Engineer: The target is a cupin from an Acidimicrobiaceae bacterium.

Target sequence: MKVSEKSADGPLVRRIEDSDEENWSNNDGLIVRWWTLLSKDRTPSSGLTAGIAEIPVDAVAPERGHSHDQNEIYFILEGEGTLHTKTGKKHVIKGDAIFLPGGEEHHITNTGLETLKLLYVFDTDSFDDVEYVPPCP

Starting antibody Fv: VH: EVQLQQSGAELVKPGSSVKISCKTSGDNVDRAVINWVKQSHGKSLEWIGNIRLNNGKTRYNQKFKGKATLTVDKSSSTAYIQLNSLTSEDSAVYYCARRIPSPSRLARGTLAYWGQGTTLTVSS VL: DIVMTQSPASLSASVGDTVTITCRASEFGFIAVTWYQQKQGGSPQLLVYATDNLADAVPSRFSGSGSGTQFSLKINRLQPEDFGTYYCQHAFYVYTAFGGGTKLEIK

Co-folded model of the target and the binder:
Amino acid sequence: MKVSEKSADGPLVRRIEDSDEENWSNNDGLIVRWWTLLSKDRTPSSGLTAGIAEIPVDAVAPERGHSHDQNEIYFILEGEGTLHTKTGKKHVIKGDAIFLPGGEEHHITNTGLETLKLLYVFDTDSFDDVEYVPPCP
Amino acid sequence: EVQLQQSGAELVKPGSSVKISCKTSGDNVDRAVINWVKQSHGKSLEWIGNIRLNNGKTRYNQKFKGKATLTVDKSSSTAYIQLNSLTSEDSAVYYCARRIPSPSRLARGTLAYWGQGTTLTVSS
Amino acid sequence: DIVMTQSPASLSASVGDTVTITCRASEFGFIAVTWYQQKQGGSPQLLVYATDNLADAVPSRFSGSGSGTQFSLKINRLQPEDFGTYYCQHAFYVYTAFGGGTKLEIK
């Protein structure tokens, strides 16, 4: 008889090497790559989903972003970029924390000279809980 | 193995309402999101909305707000679509479907598992 | 709303042929395309997801490709079981738009 697996006892440490790289690329090159570090479907964690994303220099960007129901944080680890929301643009740099309330249309673009690297966090158990909604006109 | 079993065909009069069921089983039932899709004869597929089985949270295509109501019975792993104020334009095959279990954010809308369909005929 | 324009609406081909079906999205963005096959009397069946990934048990003679707003499904060496209707779908967003379908008929 198998013993039920419980949630992790104490801290869980994850690094990029523990995760598979995921990416979106097209004929014009790499658009974004990311590594899911914490997500209940993959790790013994709950309440939060987190990972690292990298946006290369000159990545092709959409005109409009997306929204989702979960609150999200970005924390800028390296480089700089532009946060796009329905109401405008804001320059973001290393060390900035960004709070994205649920329902907020957003996307972020690399407007610097090096790879834009950020931590993302959602207030949900698993990444597959996040449903992306197209922007409203 | 994921399965979705729908209730049988319905023949109803204009102005009435109908409720179609979709029972699901297999992997990841506790996290299931049931999507509903309409297929009119000779026409493409239209997404109606979805509902989370575990908490009843819904999302609707704006076109179907007021026409369709999605509900769940968590204890029986069953989702329902109720269609109101029926007209001949509502005659179609209605499918329920579950998402691909892929971790990729590029496939959140991908429907990997489909019910057998329920034919609704609205006729006087 | 994102509209998926699928072409051709119908296509006649012989067993052994290679065919290509196309799908165009009405706007740029986080576009990923899914392809379904629907045989007469059946439910849609997943063929390709995230533009170019084959679903389980789908023969390698099927392939998906595309970027930006232009997407294709290619079927090499058509077999008798490949005839039916094919649909593309915008798959990144939870709200989804399907193409109008392509009926693939035996010549």
């Amino acid at each position: 008889m198998k013993v039920s697996e419980k949630s992790a006892d104490g801290p869980l440490v994850r690094r990029i090497e523990d995760s598979d790289e995921e990416n979106w690329s097209n004929n014009d090159g790499l658009i974004v790559r990311w590594w899911t570090l914490l997500s209940k479907d993959r790790t013994p964690s709950s309440g939060l989903t987190a990972g690292i994303a990298e946006i290369p220099v000159d990545a092709v960007a959409p005109e409009r972003g997306h929204s989702h129901d979960q609150n999200e944080i970005y924390f800028i680890l390296e480089g700089e970029g532009t946060l796009h929301t329905k109401t405008g643009k804001k320059h973001v740099i290393k060390g900035d924390a960004i709070f994205l309330p649920g329902g907020e249309e957003h996307h972020i673009t690399n407007t610097g000279l090096e790879t834009l690297k950020l931590l993302y966090v959602f207030d949900t158990d698993s990444f597959d809980d996040v449903e992306y909604v197209p922007p409203c006109p | 193995e994921v399965q979705l079993q729908q209730s049988g065909a319905e023949l109803v009069k204009p102005g009435s309402s109908v409720k179609i069921s979709c029972k699901t089983s297999g992997d990841n039932v506790d996290r299931a999101v049931i999507n509903w899709v309409k297929q009119s004869h000779g026409k493409s597929l239209e997404w109606i909305g979805n509902i989370r089985l575990n908490n009843g949270k819904t999302r609707y295509n704006q076109k179907f707000k007021g026409k369709a109501t999605l509900t769940v019975d968590k204890s029986s792993s069953t989702a329902y679509i109720q269609l109101n104020s029926l007209t001949s334009e509502d005659s179609a095959v209605y499918y329920c479907a579950r998402r691909i279990p892929s971790p990729s954010r590029l496939a959140r809308g991908t429907l990997a598992y489909w019910g057998q369909g329920t034919t609704l005929t609205v006729s006087s | 709303d994102i509209v998926m324009t699928q072409s051709p609406a119908s296509l006649s081909a012989s067993v052994g042929d290679t065919v290509t079906i196309t799908c165009r999205a009405s706007e740029f963005g986080f576009i990923a395309v899914t392809w379904y096959q629907q045989k007469q009397g059946g439910s849609p069946q997943l063929l390709v997801y995230a533009t170019d990934n084959l679903a389980d048990a789908v023969p390698s003679r099927f392939s998906g490709s595309g970027s930006g707003t232009q997407f294709s499904l290619k079927i090499n060496r058509l077999q008798p079981e490949d005839f039916g209707t094919y649909y593309c779908q915008h798959a990144f967003y939870v709200y989804t738009a399907f193409g109008g379908g392509t009926k693939l008929e035996i010549k």

Analyst: All structures and substitution effects here are computational predictions, not measurements.

Engineer: Numbering each chain sequentially, the first candidate has light F92I, Y93F and V94I. F92 packs against target Y132, Y93 against Y132, V133 and P134, and V94 against E131, with a backbone hydrogen bond to Y132.

Analyst: Predicted affinity is much lower. I92 trades Y132 for target W24, while F93 and I94 keep their contacts and add H66 and V133, respectively. Losing an aromatic ring beside Y132 may matter, but no substitution is isolated.

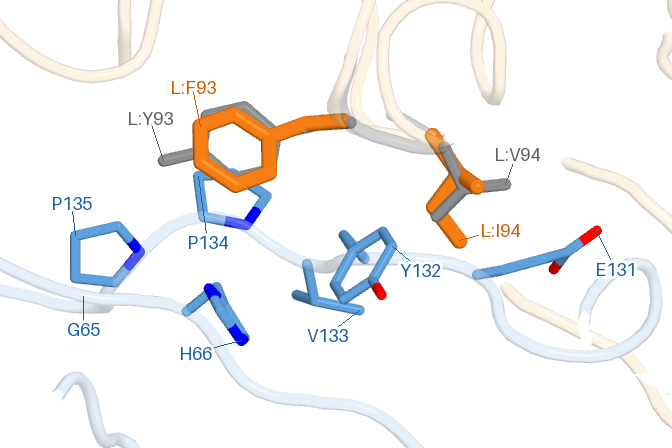
Light Y93F and V94I near target E131, Y132, V133 and P134, with old side chains gray, new ones orange and target residues blue. The close-ups each come from a single predicted structure, whose polar contacts are dashed; the description keeps to bonds found in a majority of the models.

Engineer: What about heavy L106F with light Y93W? L106 rests on target W24, and Y93 lies along Y132 to P134.

Analyst: The pair is predicted to be neutral, so the starting design remains the template. F106 adds target W34 and W93 adds H66, while heavy R108 stops packing against Y132. Both sites seem to accommodate larger rings.

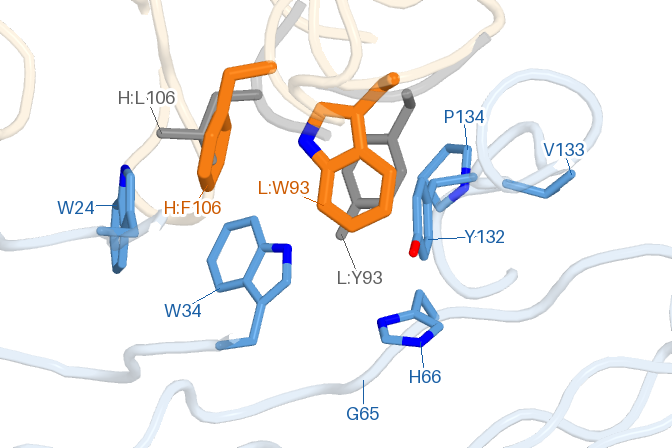
Heavy L106F and light Y93W with target W24, W34, H66 and Y132.

Engineer: Next come heavy R31K and light F92H. R31 forms a salt bridge with target D128, and F92 contacts Y132.

Analyst: This ranks lower. H92 keeps Y132 and adds W24, but K31 finds no stable partner. Arginine's longer, forked side chain may reach D128 more easily, though histidine could share the blame.

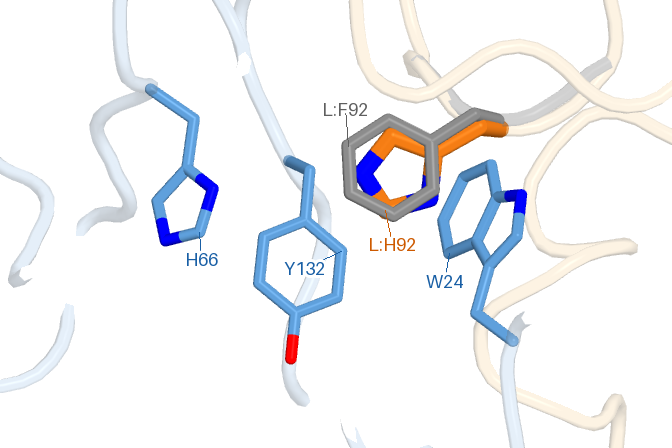
Light F92H beside target W24, H66 and Y132.

Engineer: And heavy R108K with light F30Y? R108 hydrogen-bonds to the backbone of target F127 and V130 and packs against Y132. F30 contacts W24 and P62.

Analyst: These are expected to enhance affinity, and this becomes the template. K108 preserves those contacts and also packs against F127. Y30 extends to target G65, H66 and H107, where a hydroxyl plausibly suits the polar surroundings. Either substitution could be responsible.

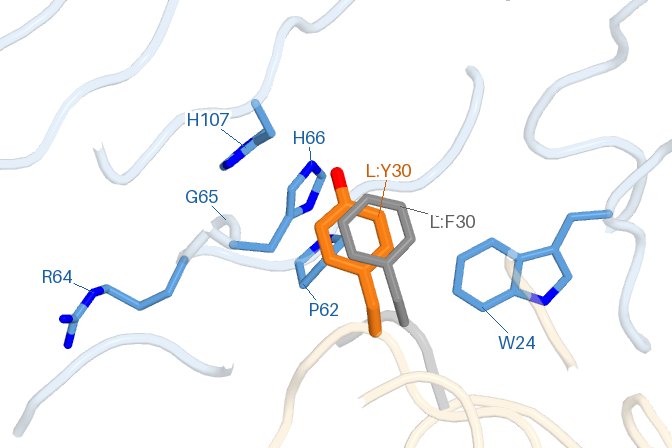
Light F30Y among target W24, P62, G65, H66 and H107.

Engineer: On that template, consider heavy N55T and R105P. N55 has no lasting target contact, while R105 lies against W34, F127 and Y132.

Analyst: The predicted effect is positive, and both are carried forward. T55 stays unengaged, P105 keeps all three aromatic partners, and heavy R99 gains a salt bridge to target E131. That aromatic patch apparently needs no charge, and proline may stiffen the loop, though its contribution isn't separated from threonine's.

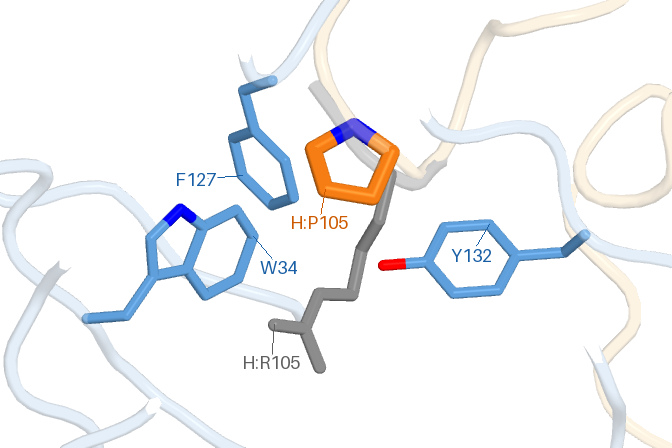
Heavy R105P against target W34, F127 and Y132.

Engineer: How do light A32V and Y95I fare? A32 grazes target W24, and Y95 contacts V133.

Analyst: Predicted affinity is about the same, so the template stands. V32 sits more fully against W24, but I95 only brushes V133 and P134, and light Y30 loses a hydrogen bond it makes to H107 in the template. Gains and losses may cancel.

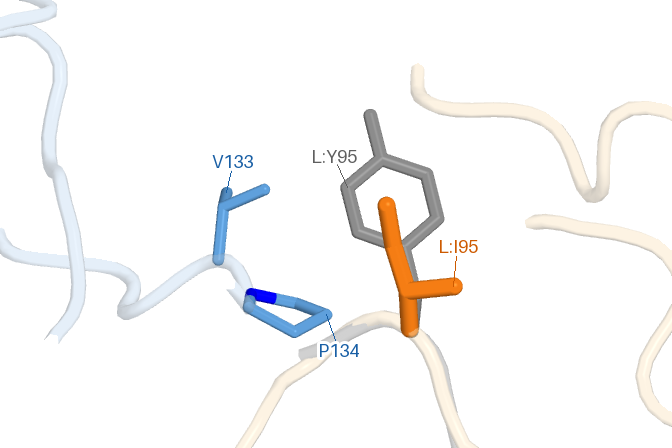
Light Y95I near target V133 and P134.

Engineer: Now heavy R31E and S102A, plus light F28R. R31 pairs with target D128, S102 skims D41, and F28 packs against P62.

Analyst: The combination is predicted to be deleterious. E31 loses the salt bridge, A102 only brushes D128, and R28 leaves P62 for a glancing contact with V60. Glutamate is a poor match for an acidic partner, but the lost ring could also count.

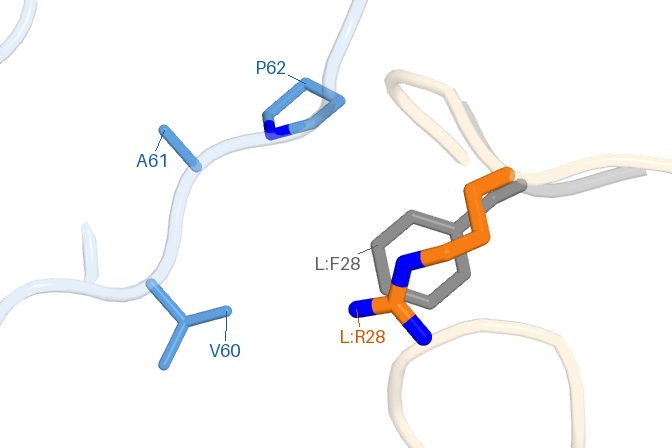
Light F28R near target V60, A61 and P62.

Engineer: What happens with heavy R59W and light Y95W? R59 forms salt bridges with target D69 and E131, and Y95 touches V133.

Analyst: The ranking is essentially unchanged, and neither is kept. W59 lies against D69, E131 and V133, and W95 adds P134. Broader packing may compensate for the lost salt bridges.

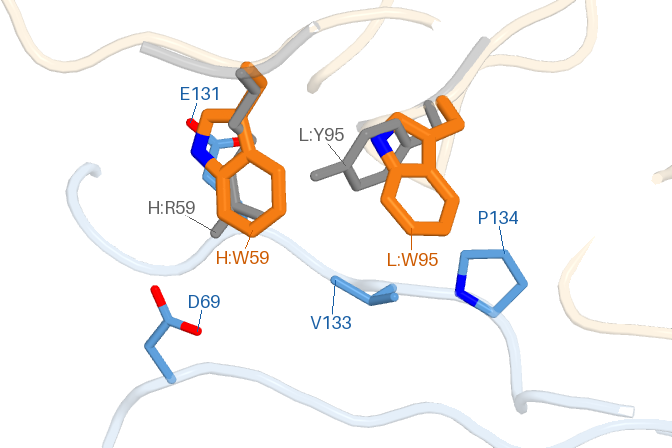
Heavy R59W and light Y95W with target D69, E131, V133 and P134.

Engineer: Take heavy P103S with light Y30F. P103 scarcely meets target D128. Y30 spans W24, P62, G65, H66 and H107, hydrogen-bonding to the last.

Analyst: This is expected to reduce affinity. S103 gains a hydrogen bond to target R42 and contact with F127. F30 keeps the packing but cannot bond to H107. That suggests the hydroxyl helps, although serine changes too, and the bond also disappears in the neutral light A32V and Y95I candidate.

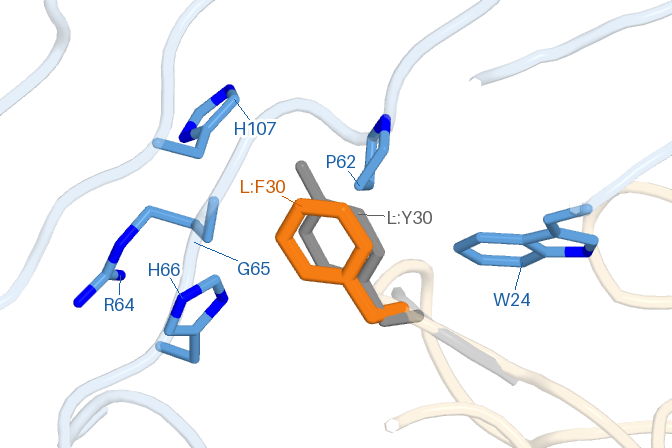
Light Y30F among target W24, P62, G65, H66 and H107.

Engineer: What about heavy P103D and G109Q with light G29R? P103 grazes target D128, G109 has no steady partner, and G29 brushes P62.

Analyst: Predicted affinity is higher, and all three enter the template. D103 forms a salt bridge with target R42, Q109 stays unengaged, and R29 packs against P135. These new contacts may outweigh the like charges nearby: target E22 and D41 for D103, and R64 for R29.

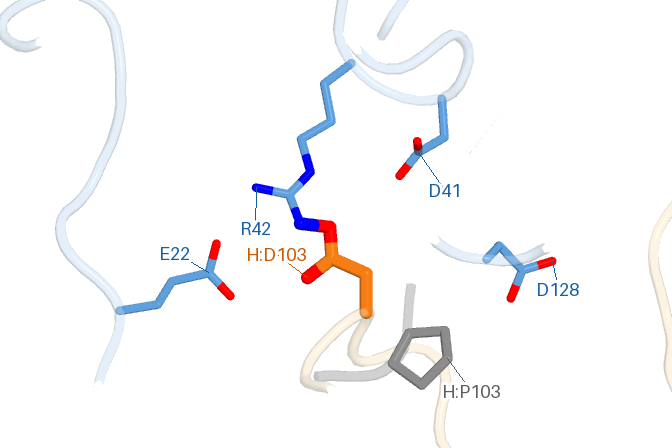
Heavy P103D with target E22, D41, R42 and D128.

Engineer: Then heavy D103Y and light I31T? D103 pairs with target R42, and I31 makes faint contact with W24.

Analyst: The predicted effect is negative. Y103 merely skims E22 and R42, while T31 remains marginal at W24. The missing salt bridge is a likely cause, though light A32 and F92 also lose contact with W24.

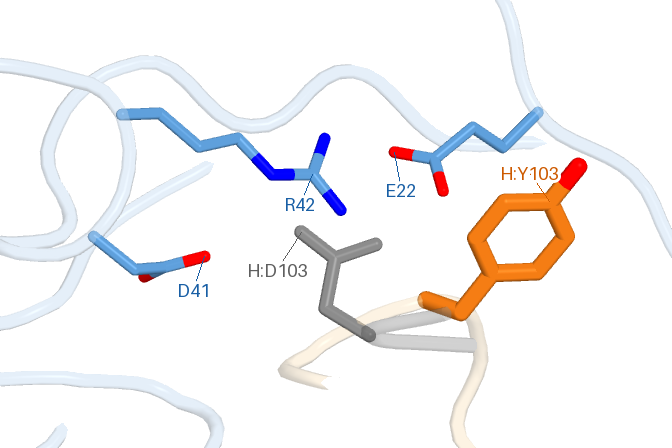
Heavy D103Y near target E22, D41 and R42.

Engineer: Consider light Y30I and Y93R. Y30 contacts target W24, P62, G65 and H107. Y93 covers Y132 to P134 and hydrogen-bonds to the G65 backbone.

Analyst: This ranks far lower, and the antibody shifts on the target. I30 disengages, R93 hardly reaches Y132, and heavy R52 and K57 lose salt bridges to E131 and D69. The tyrosines probably help anchor the whole pose.

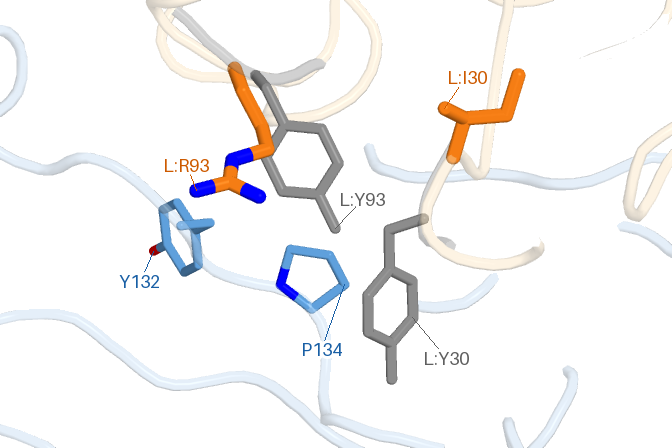
Light Y30I and Y93R near target Y132 and P134, with the old binder overlaid on the new pose.

Engineer: And heavy S104R and P105T with light Y93V? S104 brushes target E22, P105 sits against W34, F127 and Y132, and Y93 contacts G65 and Y132 to P134.

Analyst: Predicted affinity is sharply lower. R104 approaches the like-charged target R42, T105 only grazes W34 and F127, and V93 retains just P134. Repulsion and thinner packing could both contribute.

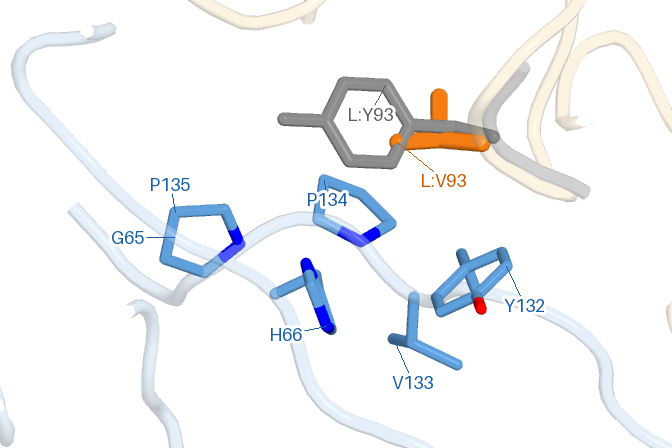
Light Y93V with target G65, Y132, V133 and P134.

Engineer: What of light F28Y with Y93R? F28 rests on target A61 and P62, and Y93 again contacts G65 and Y132 to P134.

Analyst: The predicted effect is strongly negative. No reliable binding pose emerges, so contacts cannot explain it. Both candidates containing R93 fare poorly, which casts suspicion on that substitution without isolating it.

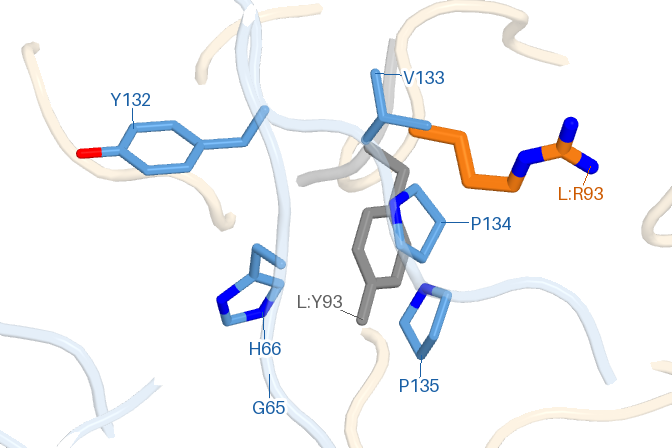
Light Y93R with target G65, Y132, V133 and P134.

Engineer: Which design is best overall?

Analyst: The template carrying heavy N55T, P103D, R105P, R108K and G109Q, with light G29R and F30Y. It ranks far higher than the start, with a confidently predicted interface.

Its sequence: VH: EVQLQQSGAELVKPGSSVKISCKTSGDNVDRAVINWVKQSHGKSLEWIGNIRLNTGKTRYNQKFKGKATLTVDKSSSTAYIQLNSLTSEDSAVYYCARRIPSDSPLAKQTLAYWGQGTTLTVSS VL: DIVMTQSPASLSASVGDTVTITCRASEFRYIAVTWYQQKQGGSPQLLVYATDNLADAVPSRFSGSGSGTQFSLKINRLQPEDFGTYYCQHAFYVYTAFGGGTKLEIK

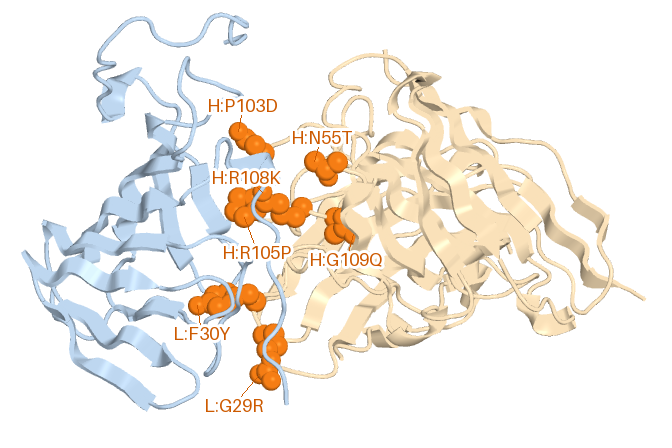
The whole final complex, with the target pale blue, the binder pale orange and side chains that differ from the start as orange spheres.

Engineer: What does this target want from a binder?

Analyst: The predictions favor positive charges facing target D69, D128, D129 and E131, supplied by heavy R31, R52, K57, R59 and R99, although position 59 appears to tolerate tryptophan. They also favor heavy D103 opposite R42, P105 against W34, F127 and Y132, and K108 bonding to the target backbone.

On the light chain, they favor aromatic rings: F28 at target P62, Y30 between W24 and H107, F92 at Y132, and tyrosine or tryptophan at 93 along Y132 to P134. Light V94 adds a backbone hydrogen bond to Y132.

They argue against nonaromatic residues at light 30, 92 and 93, replacing heavy R31, and placing positive charge beside target R42. Every candidate combines substitutions, so these individual preferences remain inferences.